# Shaping a nanobody against an Allomuricauda AIG2-like protein

The target was a gamma-glutamylcyclotransferase AIG2-like domain-containing protein from Allomuricauda.

Target sequence: MKCTQHYFCYSDLQTNERQLQVLGRKITGKKDILKGFKLVEKQGFDAPFAVQSNNPVHKLEGTLYNISFVDLFHLDEYEEQFKTTRIKAELRSGLMAWVYIDSLN

Starting nanobody, numbered sequentially: EVQLVESGGGLVQAGGSLRLSCVASGIILSEYLMAWYRQPPGNERDWVATIFRDITLYADSVKGRFTVSRDNAKNTLYLQMNSLEPEDTATYYCWDQRNGIWGQGTLVTVSS

Backbone model:
Amino acid sequence: MKCTQHYFCYSDLQTNERQLQVLGRKITGKKDILKGFKLVEKQGFDAPFAVQSNNPVHKLEGTLYNISFVDLFHLDEYEEQFKTTRIKAELRSGLMAWVYIDSLN
Amino acid sequence: EVQLVESGGGLVQAGGSLRLSCVASGIILSEYLMAWYRQPPGNERDWVATIFRDITLYADSVKGRFTVSRDNAKNTLYLQMNSLEPEDTATYYCWDQRNGIWGQGTLVTVSS
């Protein structure tokens, strides 16, 4: 399984337990930062979601993972229930990565 | 309550075939992304195959030998395993991604 996709995660999917439940496997990554985004609360959901911010000092701390296309396919179907979408964004490290953001605002 | 129950595992000679079943209750299988995973003895759980709507995906190690399918009338997911090799020895698990639910697994042993 070729891990050619960069994925930046700021959520509890950074835990082994959540990774096993959502991806069916554990993944390893390295800390990174996404600038220009902030977390907002979303009615009916337990956890906050990323939205793009007009304030350039806003940032999210998270983890960059290298994952397969199959991992992305599984993530997309899982994230649908939270009404998020993924975009490509540049991390502080300079790498482009997929990030799931709130699609409702 | 959501439950997944795997069956059909057993001892088989290399080159042989088995069909695994996963019967679901509490969900309608056709609405969800479903997958098969396997855990070889002493190893981590590995992805085998995924089915969602008309899309099927396979791990390279099983492509052309394994087929995932479902019978919506029986609310059952299948894994047809052909040309089995000793490296296919594992406990096979059915997985419902939306609810995060795993079955208890069914053991497949492939002897040389």

All structures and binding effects here, however plausible, were computed rather than measured.

## CDR1, CDR3 and the target's helices

The first mutant paired Y32R with Q97M. The binder's Tyr32 had no stable contact, while Gln97 hydrogen-bonded with the target's Val22, His74 and Tyr78. The complex was predicted to be tighter than the starting one, and this mutant became the reference. Met97 packed against the target's Val22, Glu77 and Tyr78, and binder Arg98 gained a salt bridge to Glu77. Arg32 stayed out of contact. The partly greasy site may have suited methionine, though neither substitution was tested alone.

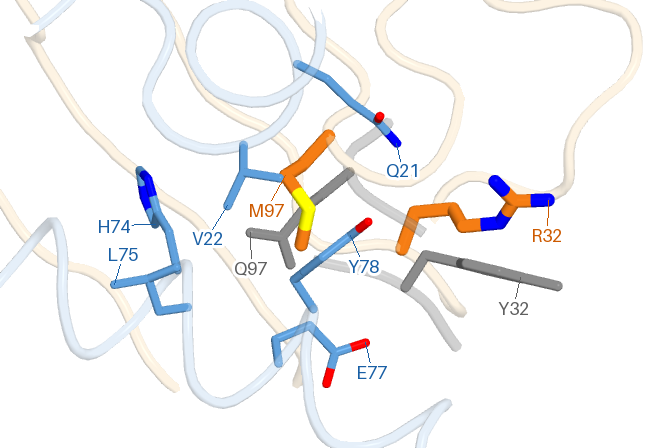
Q97M and Y32R near target Val22, His74, Glu77 and Tyr78, with old side chains gray, new ones orange and target residues blue. Dashes in these pictures mark polar contacts in a single prediction; the text counts only contacts that most of the models share.

Next came L33N, I55M and R98Y. The binder's Leu33 had rested on target Phe73, His74 and Glu77, Ile55 on Phe73, and Arg98 had contacted Gln21, Glu77 and Gln81. The trio greatly weakened predicted binding, leaving no reliable pose. Losing a hydrophobic contact and a salt bridge together could explain that.

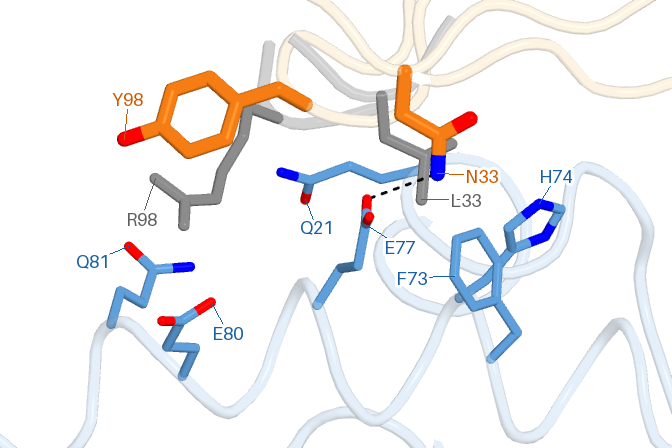
L33N and R98Y beside target Gln21, Phe73, His74, Glu77 and Gln81.

## The binder's side chains around target Phe73

I55L, L57W and G100F changed two binder residues that lay against target Phe73 and a glycine that grazed Gln21. The computed call was a large loss. No dependable pose emerged, and crowding by the new aromatic rings was one possible cause.

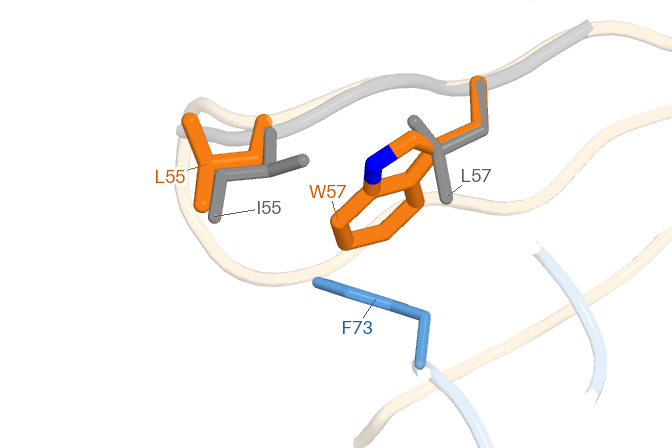
L57W and I55L near target Phe73, overlaid on the reference pose.

L57G, on its own, removed a binder side chain that touched target Phe73. This complex was predicted to be far weaker than the reference and could not be modelled with confidence. Glycine offers no side chain and loosens the backbone, so leucine probably supplied important packing, local stability or both.

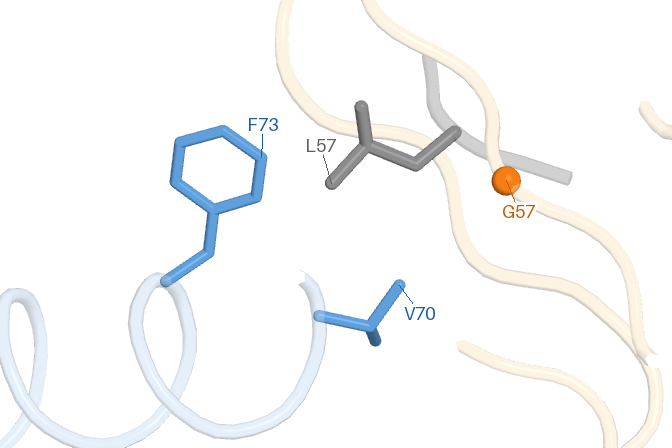
L57G beside target Val70 and Phe73.

L33I and L57Y replaced two binder leucines that both met target Phe73, with Leu33 also reaching His74 and Glu77. The pair sharply weakened predicted binding, and the pose became uncertain. Isoleucine branches closer to the backbone and tyrosine is larger, so either could have spoiled the fit.

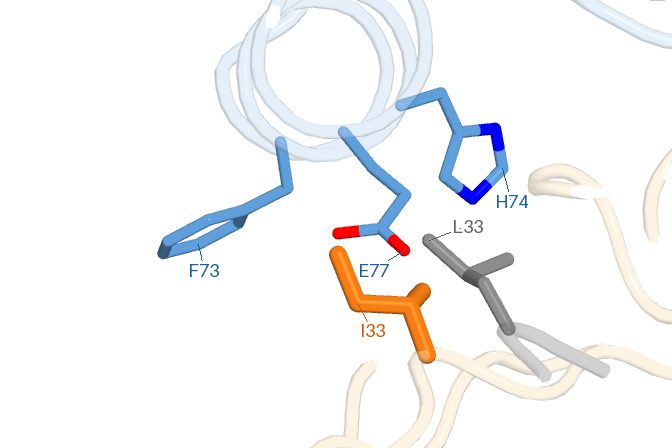
L33I beside target Phe73, His74 and Glu77.

F52L replaced a binder ring that leaned on target Phe73 and Glu77. The computed call was a gain, making this the new reference. Leu52 kept both contacts, and Met97 picked up target His74, although Arg98 let go of Glu77 and Gln81. A smaller hydrophobic side chain may have settled more comfortably against the helix.

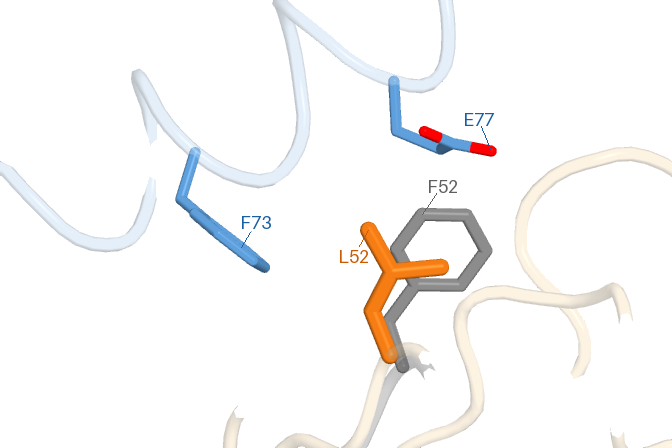
F52L beside target Phe73 and Glu77.

## CDR2, CDR3 and the surface around target Glu77

I55R, M97G and R98K came together. The binder's Ile55 had touched target Phe73, Met97 had packed against Val22, His74, Glu77 and Tyr78, and the backbones of Met97 and Arg98 had bonded to Gln21. The complex was predicted to be much weaker than the reference. Arg55 and Gly97 only brushed the target, Lys98 made a backbone hydrogen bond to Gln81, and binder Tyr37 shifted from target Leu23 and Gly24 to His74. Lost hydrophobic packing likely contributed to this rearrangement.

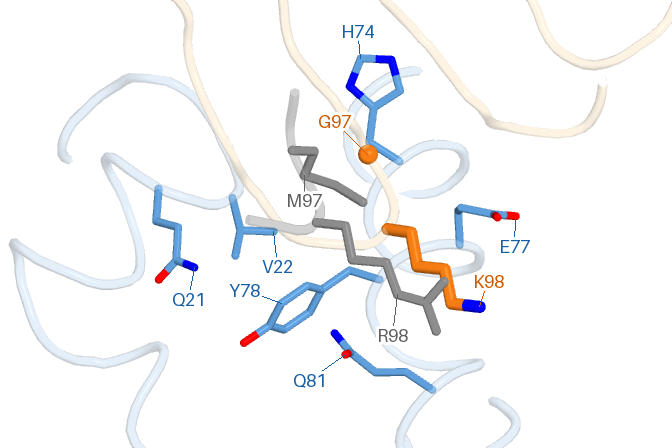
M97G and R98K among target Gln21, Val22, His74, Glu77, Tyr78 and Gln81.

L52R, N99L and G100S altered the binder's leucine on target Phe73 and Glu77, plus two residues that skimmed Gln21. They weakened predicted binding considerably. Arg52 kept the packing and added salt bridges to target Glu77 and Glu80, Ser100 met Gln21, and Leu99 had no stable partner. Elsewhere, binder Met97 lost His74 and Trp102 lost Gly24. The new charge pairs apparently did not repay the disruption, perhaps because charged groups are costly to strip of water.

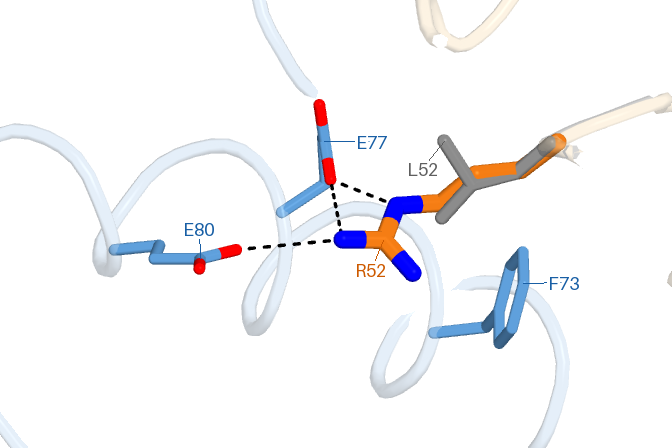
L52R beside target Phe73, Glu77 and Glu80.

## The patch around target Val22 and His74

Another mutant combined T50L, L57I and W95Y. The binder's Thr50 had hydrogen-bonded to target His74 and, like Leu57, touched Phe73. Trp95 had covered Gln21, Val22 and His74 and bonded to the Gln21 backbone. The computed call was a heavy loss, with no trustworthy pose. Leucine cannot replace threonine's hydroxyl, and tyrosine offers less surface than tryptophan, but the causes could not be separated.

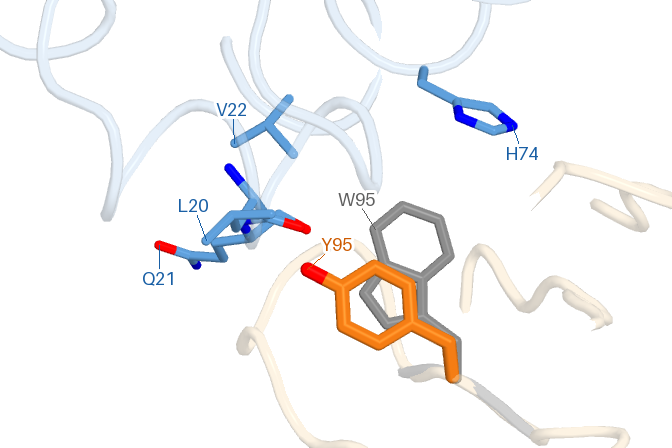
W95Y near target Leu20, Gln21, Val22 and His74, overlaid on the reference pose.

M97L swapped the binder methionine lying against target Val22, His74, Glu77 and Tyr78. The complex was predicted to be about as tight as the reference, which stayed in place. Leu97 kept all that packing, though the backbone bond to Gln21 disappeared. The site seemed to accept either of these similarly sized hydrophobic residues.

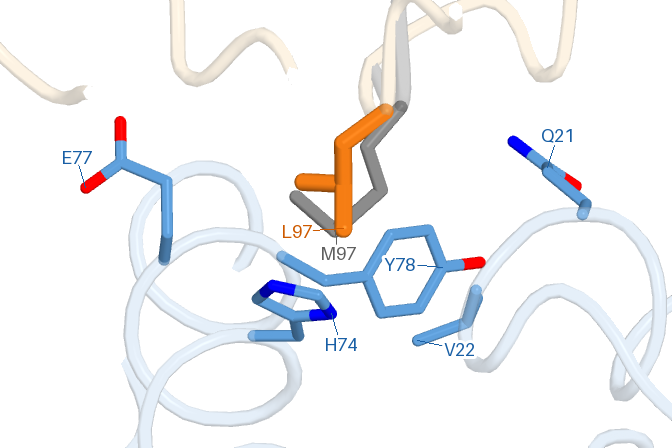
M97L among target Gln21, Val22, His74, Glu77 and Tyr78.

## CDR2 and the edges of the interface

I55F, L57I and G100Y revisited the binder's Ile55 and Leu57, both on target Phe73, and Gly100, at the fringe of Gln21. They severely weakened predicted binding, and no convincing pose remained. Added bulk or the altered branching at position 57 might have been responsible.

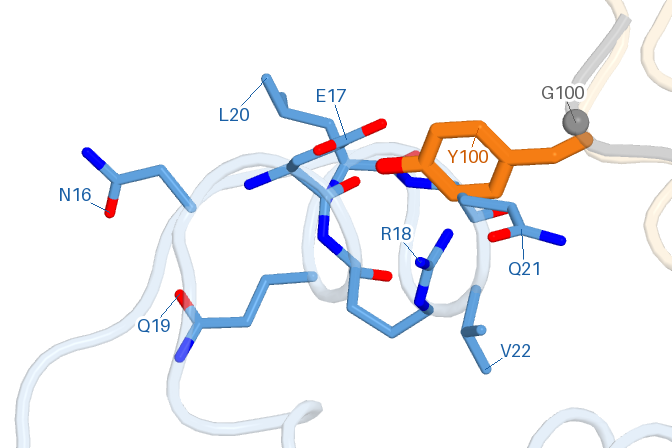
G100Y near the target stretch from Asn16 to Val22, overlaid on the reference pose.

I55T alone changed the binder isoleucine next to target Phe73. The computed call was essentially no change, so the reference stood. Thr55 still touched the ring, suggesting that a smaller branched side chain was enough here.

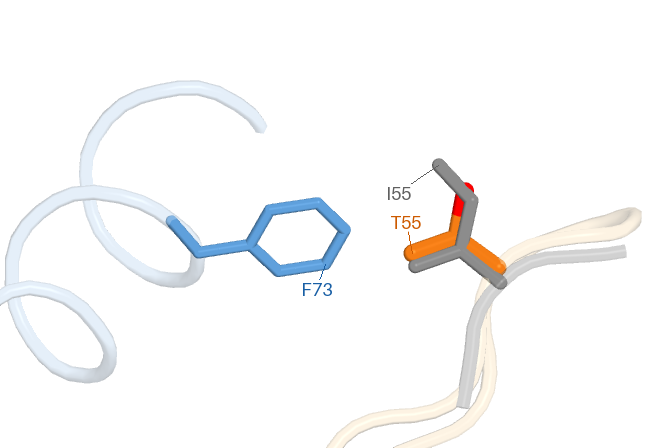
I55T beside target Phe73.

I55T then returned with L29V and T56I. Of the three original binder residues, only Ile55 had a stable contact, with target Phe73. This complex was predicted to be tighter than the reference and took its place. Thr55 stayed on Phe73, while Val29 and Ile56 remained out of contact. Binder Arg53 gained a salt bridge to target Glu77, and Trp95 lost its packing on Gln21. Since I55T alone was neutral, the other substitutions probably mattered, perhaps by shaping the loops, but their contacts did not explain it.

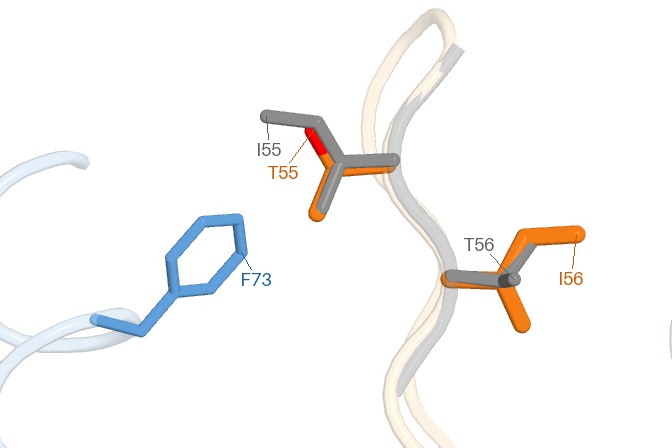
I55T and T56I near target Phe73.

## The helix face from target Phe73 to Glu77

L33F and R53N changed the binder leucine spanning target Phe73, His74 and Glu77 and the arginine paired with Glu77. They greatly weakened predicted binding. Phe33 kept the same partners, but Asn53 made no lasting contact and binder Leu52 left Phe73, even as Trp95 and Met97 regained bonds to target Gln21. The missing salt bridge or the bulkier ring could have been the cause.

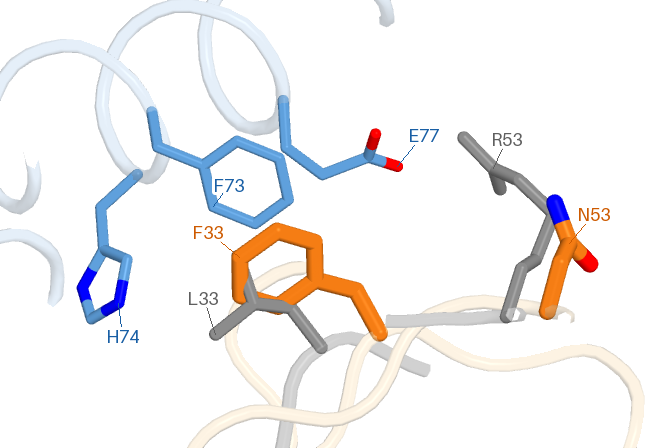
L33F and R53N beside target Phe73, His74 and Glu77.

T50V and G100L replaced the binder threonine contacting target Phe73 and His74 and the glycine just reaching Gln21. The computed call was a large loss, without a reliable pose. Valine resembles threonine in shape but lacks the hydroxyl for bonding to His74. Leucine might also have strained a turn that needed glycine.

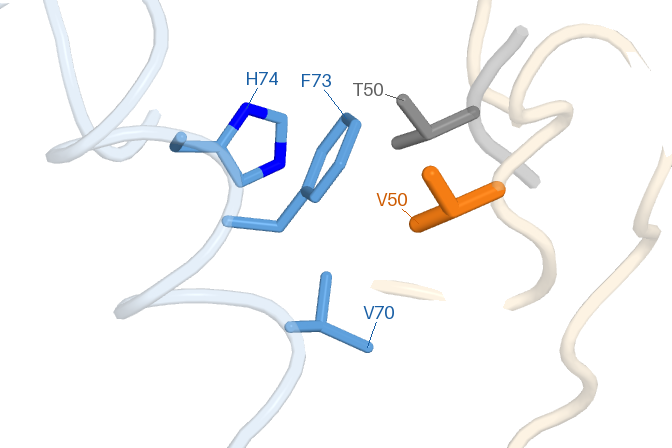
T50V beside target Val70, Phe73 and His74.

L33T, M97Q and G100H altered the binder's Leu33 on target Phe73, His74 and Glu77, Met97 on Val22, Glu77 and Tyr78, and Gly100 near Gln21. The complex was predicted to be far weaker than the reference, with no credible pose. Making two packing residues polar may have hurt, as may replacing the glycine.

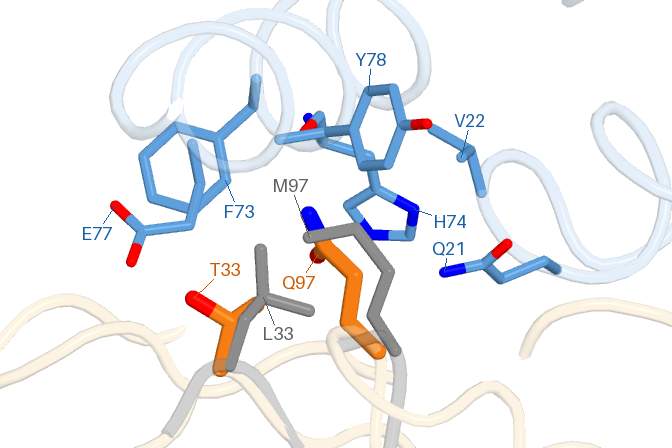
M97Q and L33T near target Val22, Phe73, His74, Glu77 and Tyr78, overlaid on the reference pose.

## What the target favored

The best design carried L29V, Y32R, F52L, I55T, T56I and Q97M. It had a confidently modelled interface and was predicted to bind far better than the starting nanobody.

Final sequence: EVQLVESGGGLVQAGGSLRLSCVASGIIVSERLMAWYRQPPGNERDWVATILRDTILYADSVKGRFTVSRDNAKNTLYLQMNSLEPEDTATYYCWDMRNGIWGQGTLVTVSS

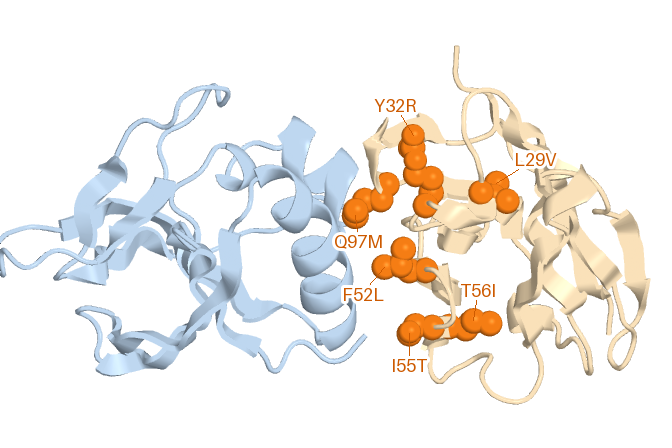
The final complex, with the target pale blue, the binder pale orange and side chains that differ from the start shown as orange spheres.

The predictions favored compact packing around the target's Phe73: leucines at binder positions 33, 52 and 57, and threonine or isoleucine at 55. They also favored a hydroxyl at binder position 50 for target His74, and Arg53 opposite Glu77. On the neighboring patch, binder Trp95 covered target Val22 and His74, while methionine or leucine at 97 suited Val22, Glu77 and Tyr78. The nanobody's framework completed the interface, with Tyr37 bonding to the target's Leu23 backbone, Trp102 on Gly24, and Trp47 on Met1 and Val70.

The clearest thing to avoid was stripping the side chain from binder Leu57. Every mutant that changed Leu33, Thr50 or Gly100 also fared much worse in the predictions, as did those putting arginine at 52 or 55, though all of these carried other substitutions too. Overall, the models favored preserving close hydrophobic packing over adding bulk or extra charge pairs.